Biochemist: What is the target, and where does the binder sit?

Structural biologist: It is a VOC domain-containing protein from an unclassified Gemmatimonadota bacterium, possibly just one domain. An antibody Fv sits across a helix, neighbouring strands and their loops. All structures and binding effects here come from prediction, not from the bench.

Biochemist: The target sequence is: MITQLGNVTVVVRDLDKALKFYRDTLGLRLAFYDKENDWLCFDTGPCALSLTVPWNKRAKKLVGVRTGVSFSVVDVKATYQRLKKKKVKFHLAPRKERWGGRVANFEDPDGNQFFLLQMPSDFRK

The starting Fv is: VH: QVQLQQSGAELVKPGASVKLSCKASGYTFTSFHMNWVRQRPEQGLEWIGWIYPKFGFIQYNEKFKGKATLTTDTSSSTAYMQLSRLTSEDSAVYFCARDSLQQVLAYWGQGTLVTVSA VL: DIVMTQSPATLSVTPGDRVSLSCRASQSVRNYLHWYQQKSHESPRLLIKYATTLESGIPSRFSGSGSGSDFTLSINSVEPEDVGVYYCQNTYTTRATFGAGTKLELK

Modelled complex:
């Protein structure tokens, strides 16, 4: 029986270089780095975020994609400005969506894209 | 204020097992690594392993695989380390230590002395 | 695992001396290198994190330098209370490793 979404995996070119971005720049908490098996895992809440490297030639196409992953934030404008100061590349600056949420879009050093998502305050009740 | 309170000194015979405890307070117990460190008399610090309770991850120093077993009880915010098949070489002070956000061991327990004697 | 090598093993000093303690990693750990002090009969205490950042409450006579695989802890004017053992530790991965320590003692 499926119980929950356990983790989402993003493919990067090099785990050591990616770790600098996700741990130091984004501030994600590293929970486990298994260098022997080419993966690492961040504690991002109930669902973890994992990184790995391509395991074959076809898997190289998974690098630099729109991952569909959203990181929830309390204040997307403040987060955007903080990450811009750290030279993070944004494809979309913060904007309000029709349903009331605010989003921004950024990429990691390999071009993998993520959203920052701020839910409307009354929606989170 | 993070506090780590370790169980009291243990005097045990060779071949026995002992279970040490480390009760944590002042933080979200499941969202940090709880590390264990051994210090034998007049020796340096040896990292034994850690447990990350939220995901059930455990990582051991290979030297201690089979010797140490790490567990937690999240309802009591307590980490445990069982040491098995004790010998005189296991006589040491054992510390628990919680990492900071970036895996730096910023918070240490007071240590538990384990003495193994025939 | 990354091996951390500390030197010297023992350093005998006179109060007021400027001293430097060395830590070398077997491969680059960038700045994920931390320094701890352990006084007799005490738990270790964090002094410096990320090679150069002084932990809150630590006297300014302590400083750290280096990156990659070569690191130095400096005490610009040793005080008698600085007697103890100093350990470096890497956290480049989740497998922590300590150096063997440098004992600082008074002449």
């Amino acid at each position: 029986m499926i119980t929950q979404l356990g983790n989402v995996t993003v493919v990067v070119r090099d785990l050591d270089k990616a770790l600098k971005f996700y741990r130091d720049t984004l501030g994600l908490r590293l929970a486990f780095y298994d260098k022997e098996n080419d993966w690492l895992c961040f504690d991002t809440g109930p669902c973890a975020l994992s990184l790995t490297v391509p395991w074959n030639k076809r898997a190289k196409k998974l690098v630099g994609v729109r991952t569909g992953v959203s990181f929830s934030v309390v204040d997307v404008k403040a987060t955007y400005q903080r990450l811009k100061k750290k030279k993070v590349k944004f494809h979309l600056a913060p904007r309000k969506e029709r349903w009331g949420g605010r989003v921004a879009n950024f990429e990691d050093p390999d071009g993998n894209q993520f959203f920052l998502l701020q839910m409307p305050s009354d929606f989170r009740k | 204020q993070v506090q780590l309170q370790q169980s009291g000194a243990e005097l045990v015979k060779p071949g026995a097992s002992v279970k040490l405890s480390c009760k944590a307070s002042g933080y979200t117990f499941t969202s940090f690594h709880m590390n264990w460190v051994r210090q034998r008399p007049e020796q340096g610090l040896e990292w034994i392993g850690w447990i990350y309770p939220k995901f059930g991850f455990i990582q051991y120093n290979e030297k201690f695989k089979g010797k140490a077993t790490l567990t937690t009880d999240t309802s009591s915010s307590t980490a445990y380390m069982q040491l098995s098949r004790l010998t005189s070489e296991d006589s040491a002070v054992y510390f628990c230590a919680r990492d900071s956000l970036q895996q730096v061991l910023a918070y240490w327990g007071q240590g538990t002395l384990v003495t193994v004697s025939a | 695992d990354i091996v951390m090598t500390q030197s010297p093993a023992t350093l005998s000093v006179t109060p007021g001396d400027r001293v430097s303690l060395s830590c070398r990693a077997s491969q680059s750990v960038r700045n994920y290198l931390h320094w701890y002090q352990q006084k007799s009969h005490e738990s270790p205490r964090l002094l410096i994190k990320y090679a150069t950042t002084l932990e809150s409450g630590i006297p300014s006579r302590f400083s750290g330098s280096g990156s990659g695989s070569d690191f130095t802890l400096s005490i610009n004017s040793v005080e008698p209370e600085d007697v103890g053992v100093y350990y470096c530790q890497n956290t480049y991965t989740t497998r922590a490793t300590f150096g063997a320590g440098t004992k600082l003692e008074l002449k």

How do we name residues?

Structural biologist: Numbering runs sequentially along each chain. Binder residues carry HC or LC, for heavy or light chain, and unprefixed residues are the target's. Each mutant builds on the current lead, initially the starting Fv.

Biochemist: Does HC Q103G + LC Y92W + LC T93Y make the association less stable?

Structural biologist: No, it is predicted to become more stable, making this the current lead. In CDR-L3, LC W92 keeps the backbone hydrogen bond to R23 and adds packing against it. LC Y93 still lies against Y33 but also reaches K35 with a hydrogen bond. HC 103 has no steady contact either way. The larger rings may cover more surface, though no edit is isolated.

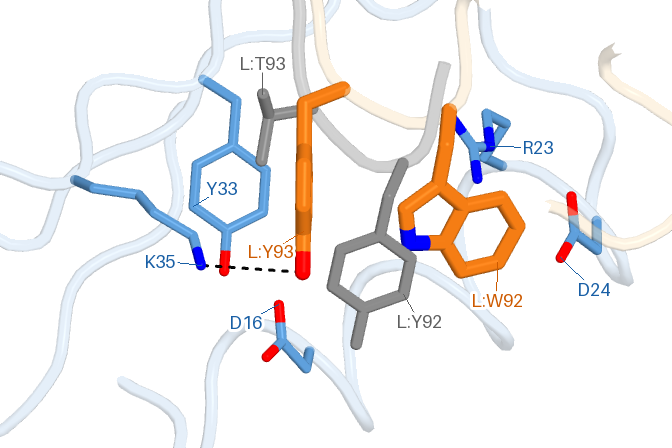
LC Y92W + LC T93Y near R23, Y33 and K35, with old side chains gray, new ones orange and target residues blue. Here and below, any dashes link polar atoms that lie close in one sampled model; the description keeps to bonds found in a majority of the models.

Biochemist: Any binding benefit from HC F55V + HC I58V + HC Q59Y?

Structural biologist: None, it's a large predicted liability, with no reliable pose. In CDR-H2, HC F55 rests on D43 and A48, HC Q59 rests on F32, and HC I58 only grazes F32. Valine may be too short to replace the ring, but that is inference.

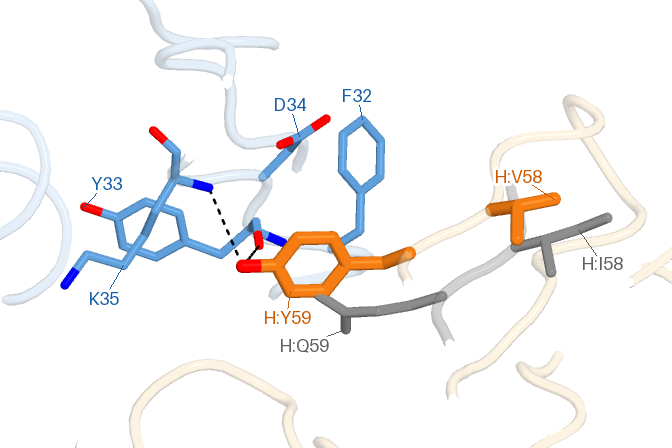
HC Q59Y + HC I58V beside F32 and Y33.

Biochemist: Does LC Y32R + LC W92Y bind more tightly than the current lead?

Structural biologist: Yes, more tightly in the model, and it takes over. In CDR-L1, LC R32 trades tyrosine's hydrogen bonds to R23 and D24 for a salt bridge with D24, despite sitting near the positive R23. The restored LC Y92 keeps the backbone bond to R23 without tryptophan's packing. Elsewhere, HC L101 gains a backbone bond to R29, so the benefit may be distributed.

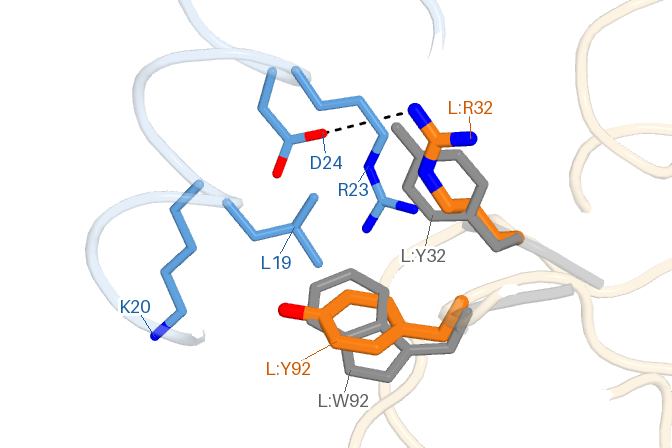
LC W92Y + LC Y32R near R23 and D24.

Biochemist: Should I expect HC S31R + HC F55E + HC D99Y + LC Y92R to boost binding?

Structural biologist: No, expect a steep decline, with no trustworthy pose. The edits remove the salt bridge from HC D99 in CDR-H3 to R29, put an acid at HC 55 near D43, and introduce arginines where the lead touches R29 and R23. Repulsion is plausible at several places.

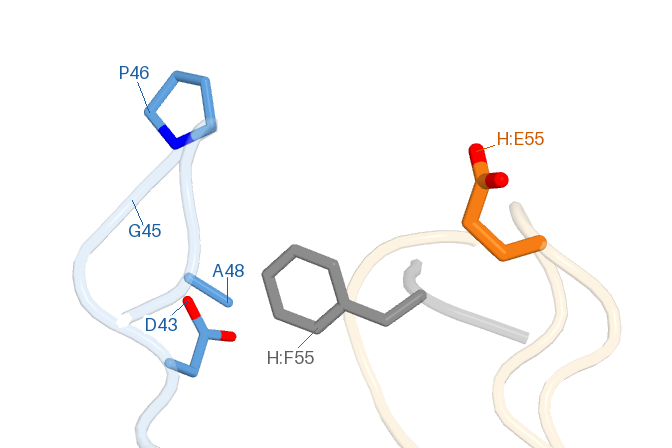
HC F55E near D43 and A48, with the mutant laid onto the earlier design's pose.

Biochemist: Does HC F32Y + HC L101K + LC R30S + LC R32Y destabilize the complex?

Structural biologist: No, the computed association is more stable, and this becomes the current lead. LC Y32 again hydrogen-bonds to R23 and D24, packing against both. Removing the light-chain arginines sacrifices salt bridges to D24 but relieves like-charge encounters with K20 and R23, perhaps a worthwhile trade. HC 32 only brushes R29 either way, and HC K101 loses leucine's contact with it.

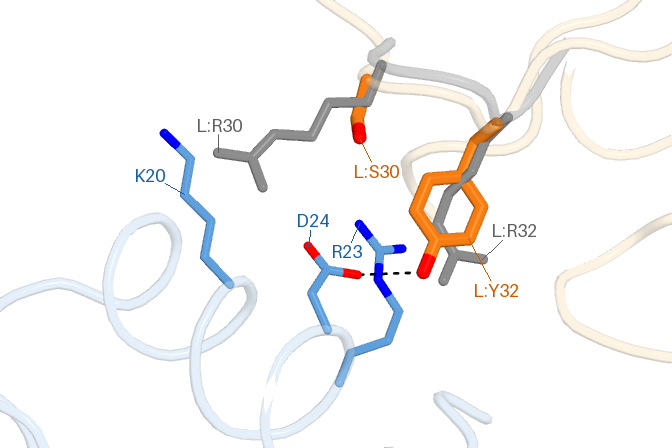
LC R32Y + LC R30S near K20, R23 and D24.

Biochemist: Is there any benefit from HC F55Y + HC I58L + LC Y32D + LC Y92G?

Structural biologist: None, the model finds a severe liability. HC Y55 adds hydrogen bonds to D43 and the G45 backbone, although HC K54 loses its own to G45. HC 58 stays peripheral. LC D32 hardly reaches R23, and LC G92 loses steady contact. Stripping both rings from the helix probably outweighs any gain.

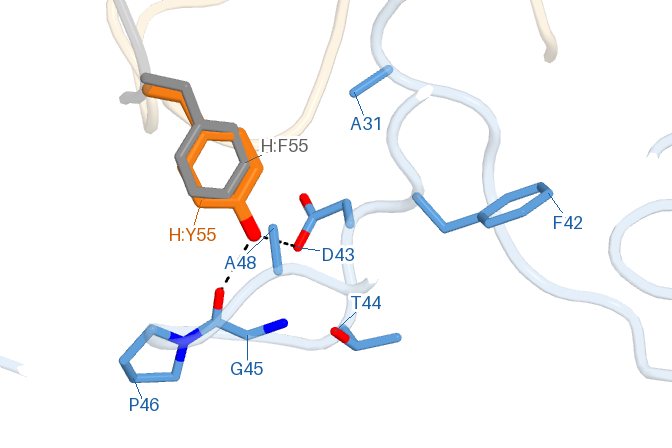
HC F55Y near A31, D43, G45 and A48.

Biochemist: Does HC Y52D + LC Y92K + LC T94N bind more tightly than the current lead?

Structural biologist: No, far less tightly by prediction, and the pose is uncertain. In the lead, HC Y52 hydrogen-bonds to D43, LC Y92 lies against R23, and LC T94 nestles against L30 and F32. Aspartate near D43 and lysine near R23 could both be repelled, while asparagine lacks threonine's methyl group.

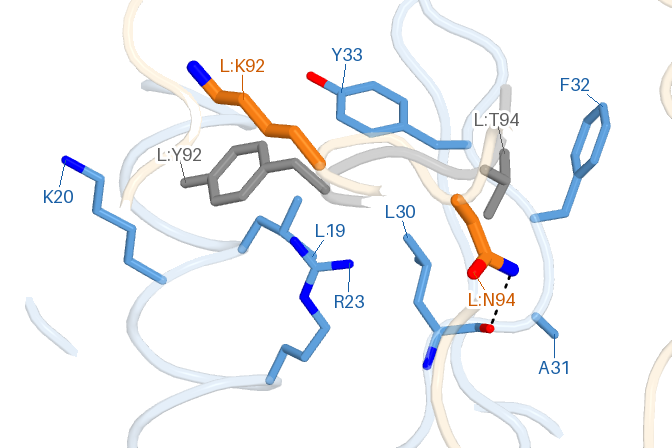
LC T94N + LC Y92K near R23, L30, F32 and Y33.

Biochemist: Would you expect a boost from HC S31N + HC F57K + LC Y32D?

Structural biologist: No, expect a decline. HC F57 covers A31, F32, W39 and C41, whereas lysine reaches only F32. LC D32 forms a salt bridge with R23 but gives up packing and the bond to D24. HC N31 preserves the backbone bond to R29. Lost nonpolar coverage seems a likely cost.

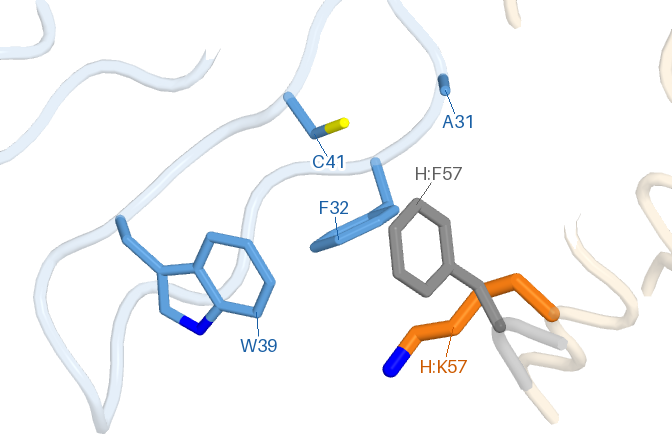
HC F57K beside A31, F32, W39 and C41.

Biochemist: Does HC F57K + HC I58T + HC L105E + LC Y32D make the association less stable?

Structural biologist: Yes, the predicted stability falls. HC K57 now finds D34, and LC D32 again pairs with R23, but these salt bridges apparently cannot replace the rings. LC Y92 also loses its hold on R23. Neither HC T58 nor HC E105 makes steady contact.

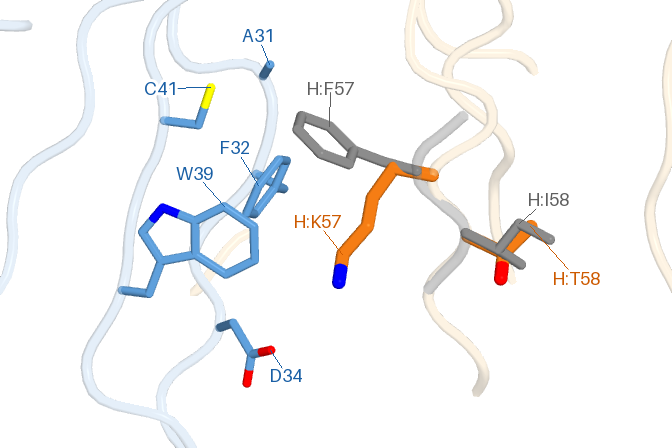
HC F57K + HC I58T near F32, D34 and W39.

Biochemist: Any binding benefit from HC F55I + HC D99N + LC Y32F + LC Y92N?

Structural biologist: None, it's a major predicted liability, leaving no dependable pose. HC N99 lacks the charge that pairs with R29, and LC F32 lacks the hydroxyl for hydrogen bonding at R23 and D24. Rings also vanish from HC 55 and LC 92, so I cannot apportion the loss.

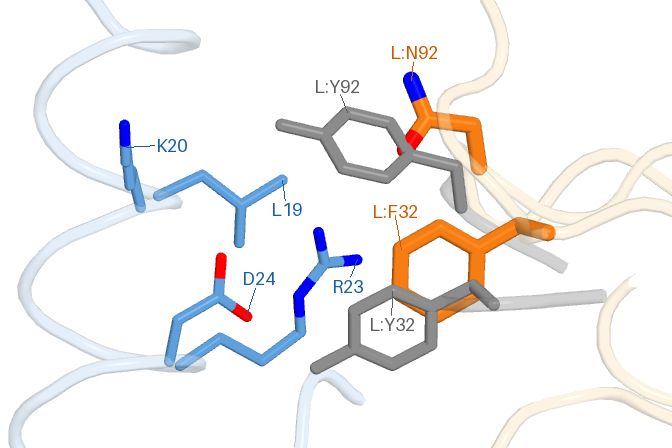
LC Y92N + LC Y32F near R23 and D24.

Biochemist: Does HC S100D + LC Y93I bind more tightly than the current lead?

Structural biologist: No, about as tightly in the model, so the lead stays. LC Y93, by now hydrogen-bonded to D16 and touching L19 and Y33, gives way to an isoleucine touching only Y33. HC 100 goes from grazing R29 to no steady contact, while HC Y52 gains a hydrogen bond to R29. The D16 bond looks dispensable, or its loss is offset.

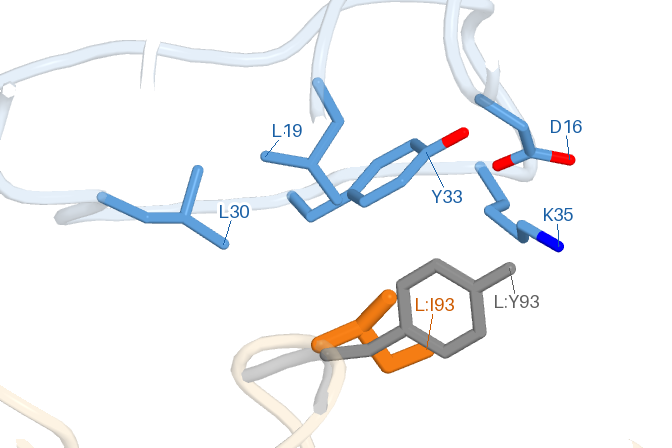
LC Y93I near D16, L19 and Y33.

Biochemist: Should I expect HC F55S + HC F57I + LC Y93F to boost binding?

Structural biologist: No, expect a sharp drop, with no credible pose. Both CDR-H2 phenylalanines go, probably uncovering the strand surface from F32 to A48. LC F93 cannot hydrogen-bond to D16, but the previous mutant tolerates that loss, which points toward the heavy-chain edits.

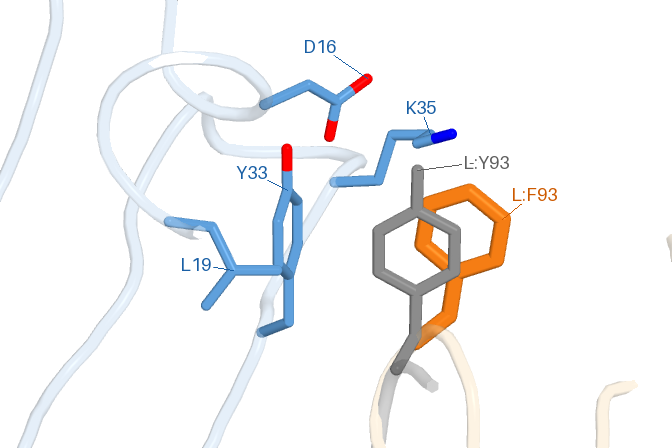
LC Y93F near D16, L19 and Y33, with the mutant laid onto the earlier design's pose.

Biochemist: Is the complex less stable with HC F57M + LC Y92E + LC Y93F?

Structural biologist: Yes, much less stable by prediction. HC M57 retains F32, W39 and C41 but loses A31. LC E92 keeps its backbone bond to R23 and swaps packing for a salt bridge. LC F93 loses L19 and the hydrogen bond to D16. These modest changes don't fully explain so large a fall.

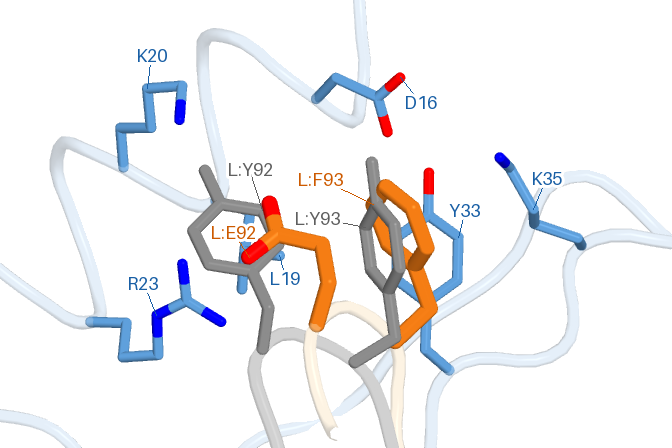
LC Y93F + LC Y92E near D16, R23 and Y33.

Biochemist: Does binding gain anything from HC F57Q + LC Y92S?

Structural biologist: Nothing, the computed penalty is large. HC Q57 touches only F32, leaving A31, W39 and C41, and LC S92 merely skims L19 and R23. HC Q59 and LC T94 also lose their bonds to the Y33 backbone. Replacing both rings with polar groups seems to loosen their neighbours too.

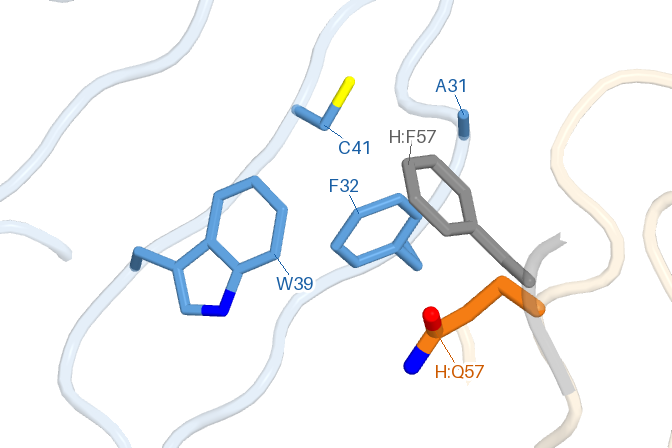
HC F57Q beside A31, F32, W39 and C41.

Biochemist: Does HC K54L + LC Y32W + LC Y92D + LC Y93V bind more tightly than the current lead?

Structural biologist: No, predicted binding is far weaker, and no pose is convincing. Leucine cannot reproduce HC K54's salt bridge to D43 or its bond to the G45 backbone. The light-chain tyrosines facing the helix all change too, so both ends of the interface may suffer.

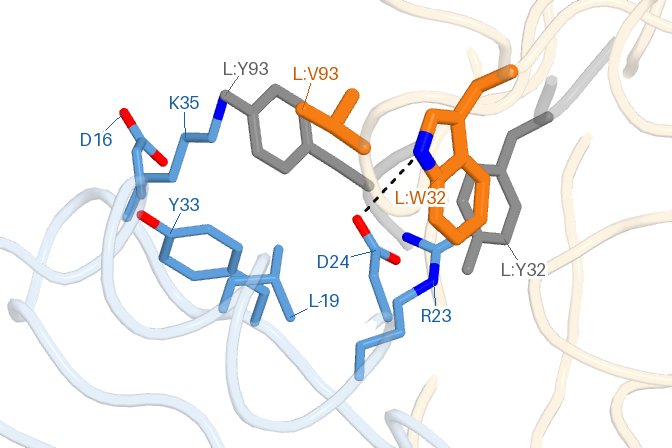
LC Y93V + LC Y32W near D16, R23, D24 and Y33.

Biochemist: Should I expect a boost from HC S31R + HC Y32F + HC S100A + LC Y32W?

Structural biologist: No, expect a large decline. In CDR-H1, HC R31 adds a salt bridge to D43 and HC F32 packs against R29, while HC A100 remains marginal. LC W32 still leans on R23 but loses tyrosine's hydrogen bonds and its contact with D24. That loss is a plausible cause, though it isn't isolated.

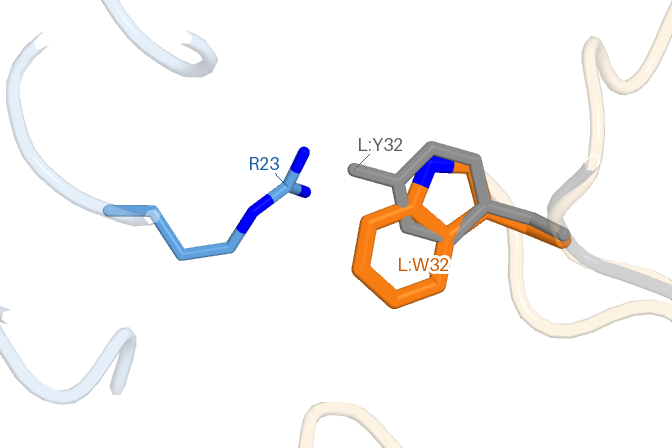
LC Y32W beside R23, with the old binder laid onto the new pose.

Biochemist: Which design is best overall?

Structural biologist: The current lead, carrying HC F32Y + HC L101K + HC Q103G + LC R30S + LC T93Y. It has a confident interface and is predicted to bind far better than the start.

Its sequence is: VH: QVQLQQSGAELVKPGASVKLSCKASGYTFTSYHMNWVRQRPEQGLEWIGWIYPKFGFIQYNEKFKGKATLTTDTSSSTAYMQLSRLTSEDSAVYFCARDSKQGVLAYWGQGTLVTVSA VL: DIVMTQSPATLSVTPGDRVSLSCRASQSVSNYLHWYQQKSHESPRLLIKYATTLESGIPSRFSGSGSGSDFTLSINSVEPEDVGVYYCQNTYYTRATFGAGTKLELK

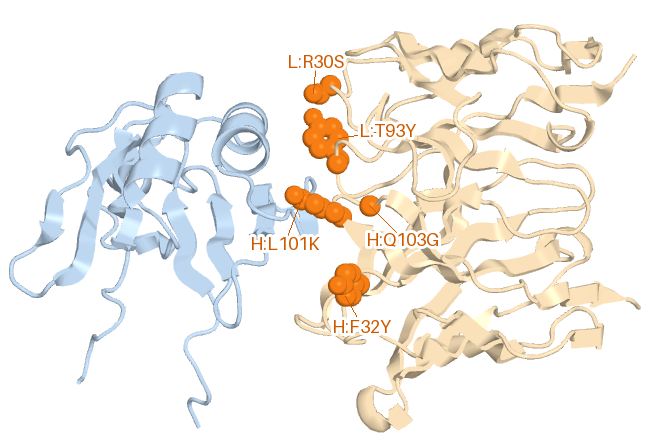
The final complex, with the target pale blue, the binder pale orange and side chains that differ from the start as orange spheres.

Biochemist: So what does this target want from a binder?

Structural biologist: The predictions favor aromatic coverage with matched charges around it, though the edits come in groups and individual roles are inferred. On the strands, they favor phenylalanine at HC 57 over A31, F32, W39 and C41, and at HC 55 against D43 and A48. HC Y52 and HC K54 supply a hydroxyl and a positive charge for D43, HC D99 supplies an acid for R29, and LC T94 fits against L30 and F32.

On the helix, they favor tyrosine at LC 32 for R23 and D24, although arginine also appears there in an improved mutant. LC 92 suits tyrosine or tryptophan beside R23. LC 93 carries tyrosine but seems to tolerate isoleucine against Y33.

The predictions argue against small or charged replacements at HC 55, HC 57 and LC 92, and against removing the charged partners of R29 and D43. An added salt bridge doesn't assure a gain, especially when it costs a well-packed ring.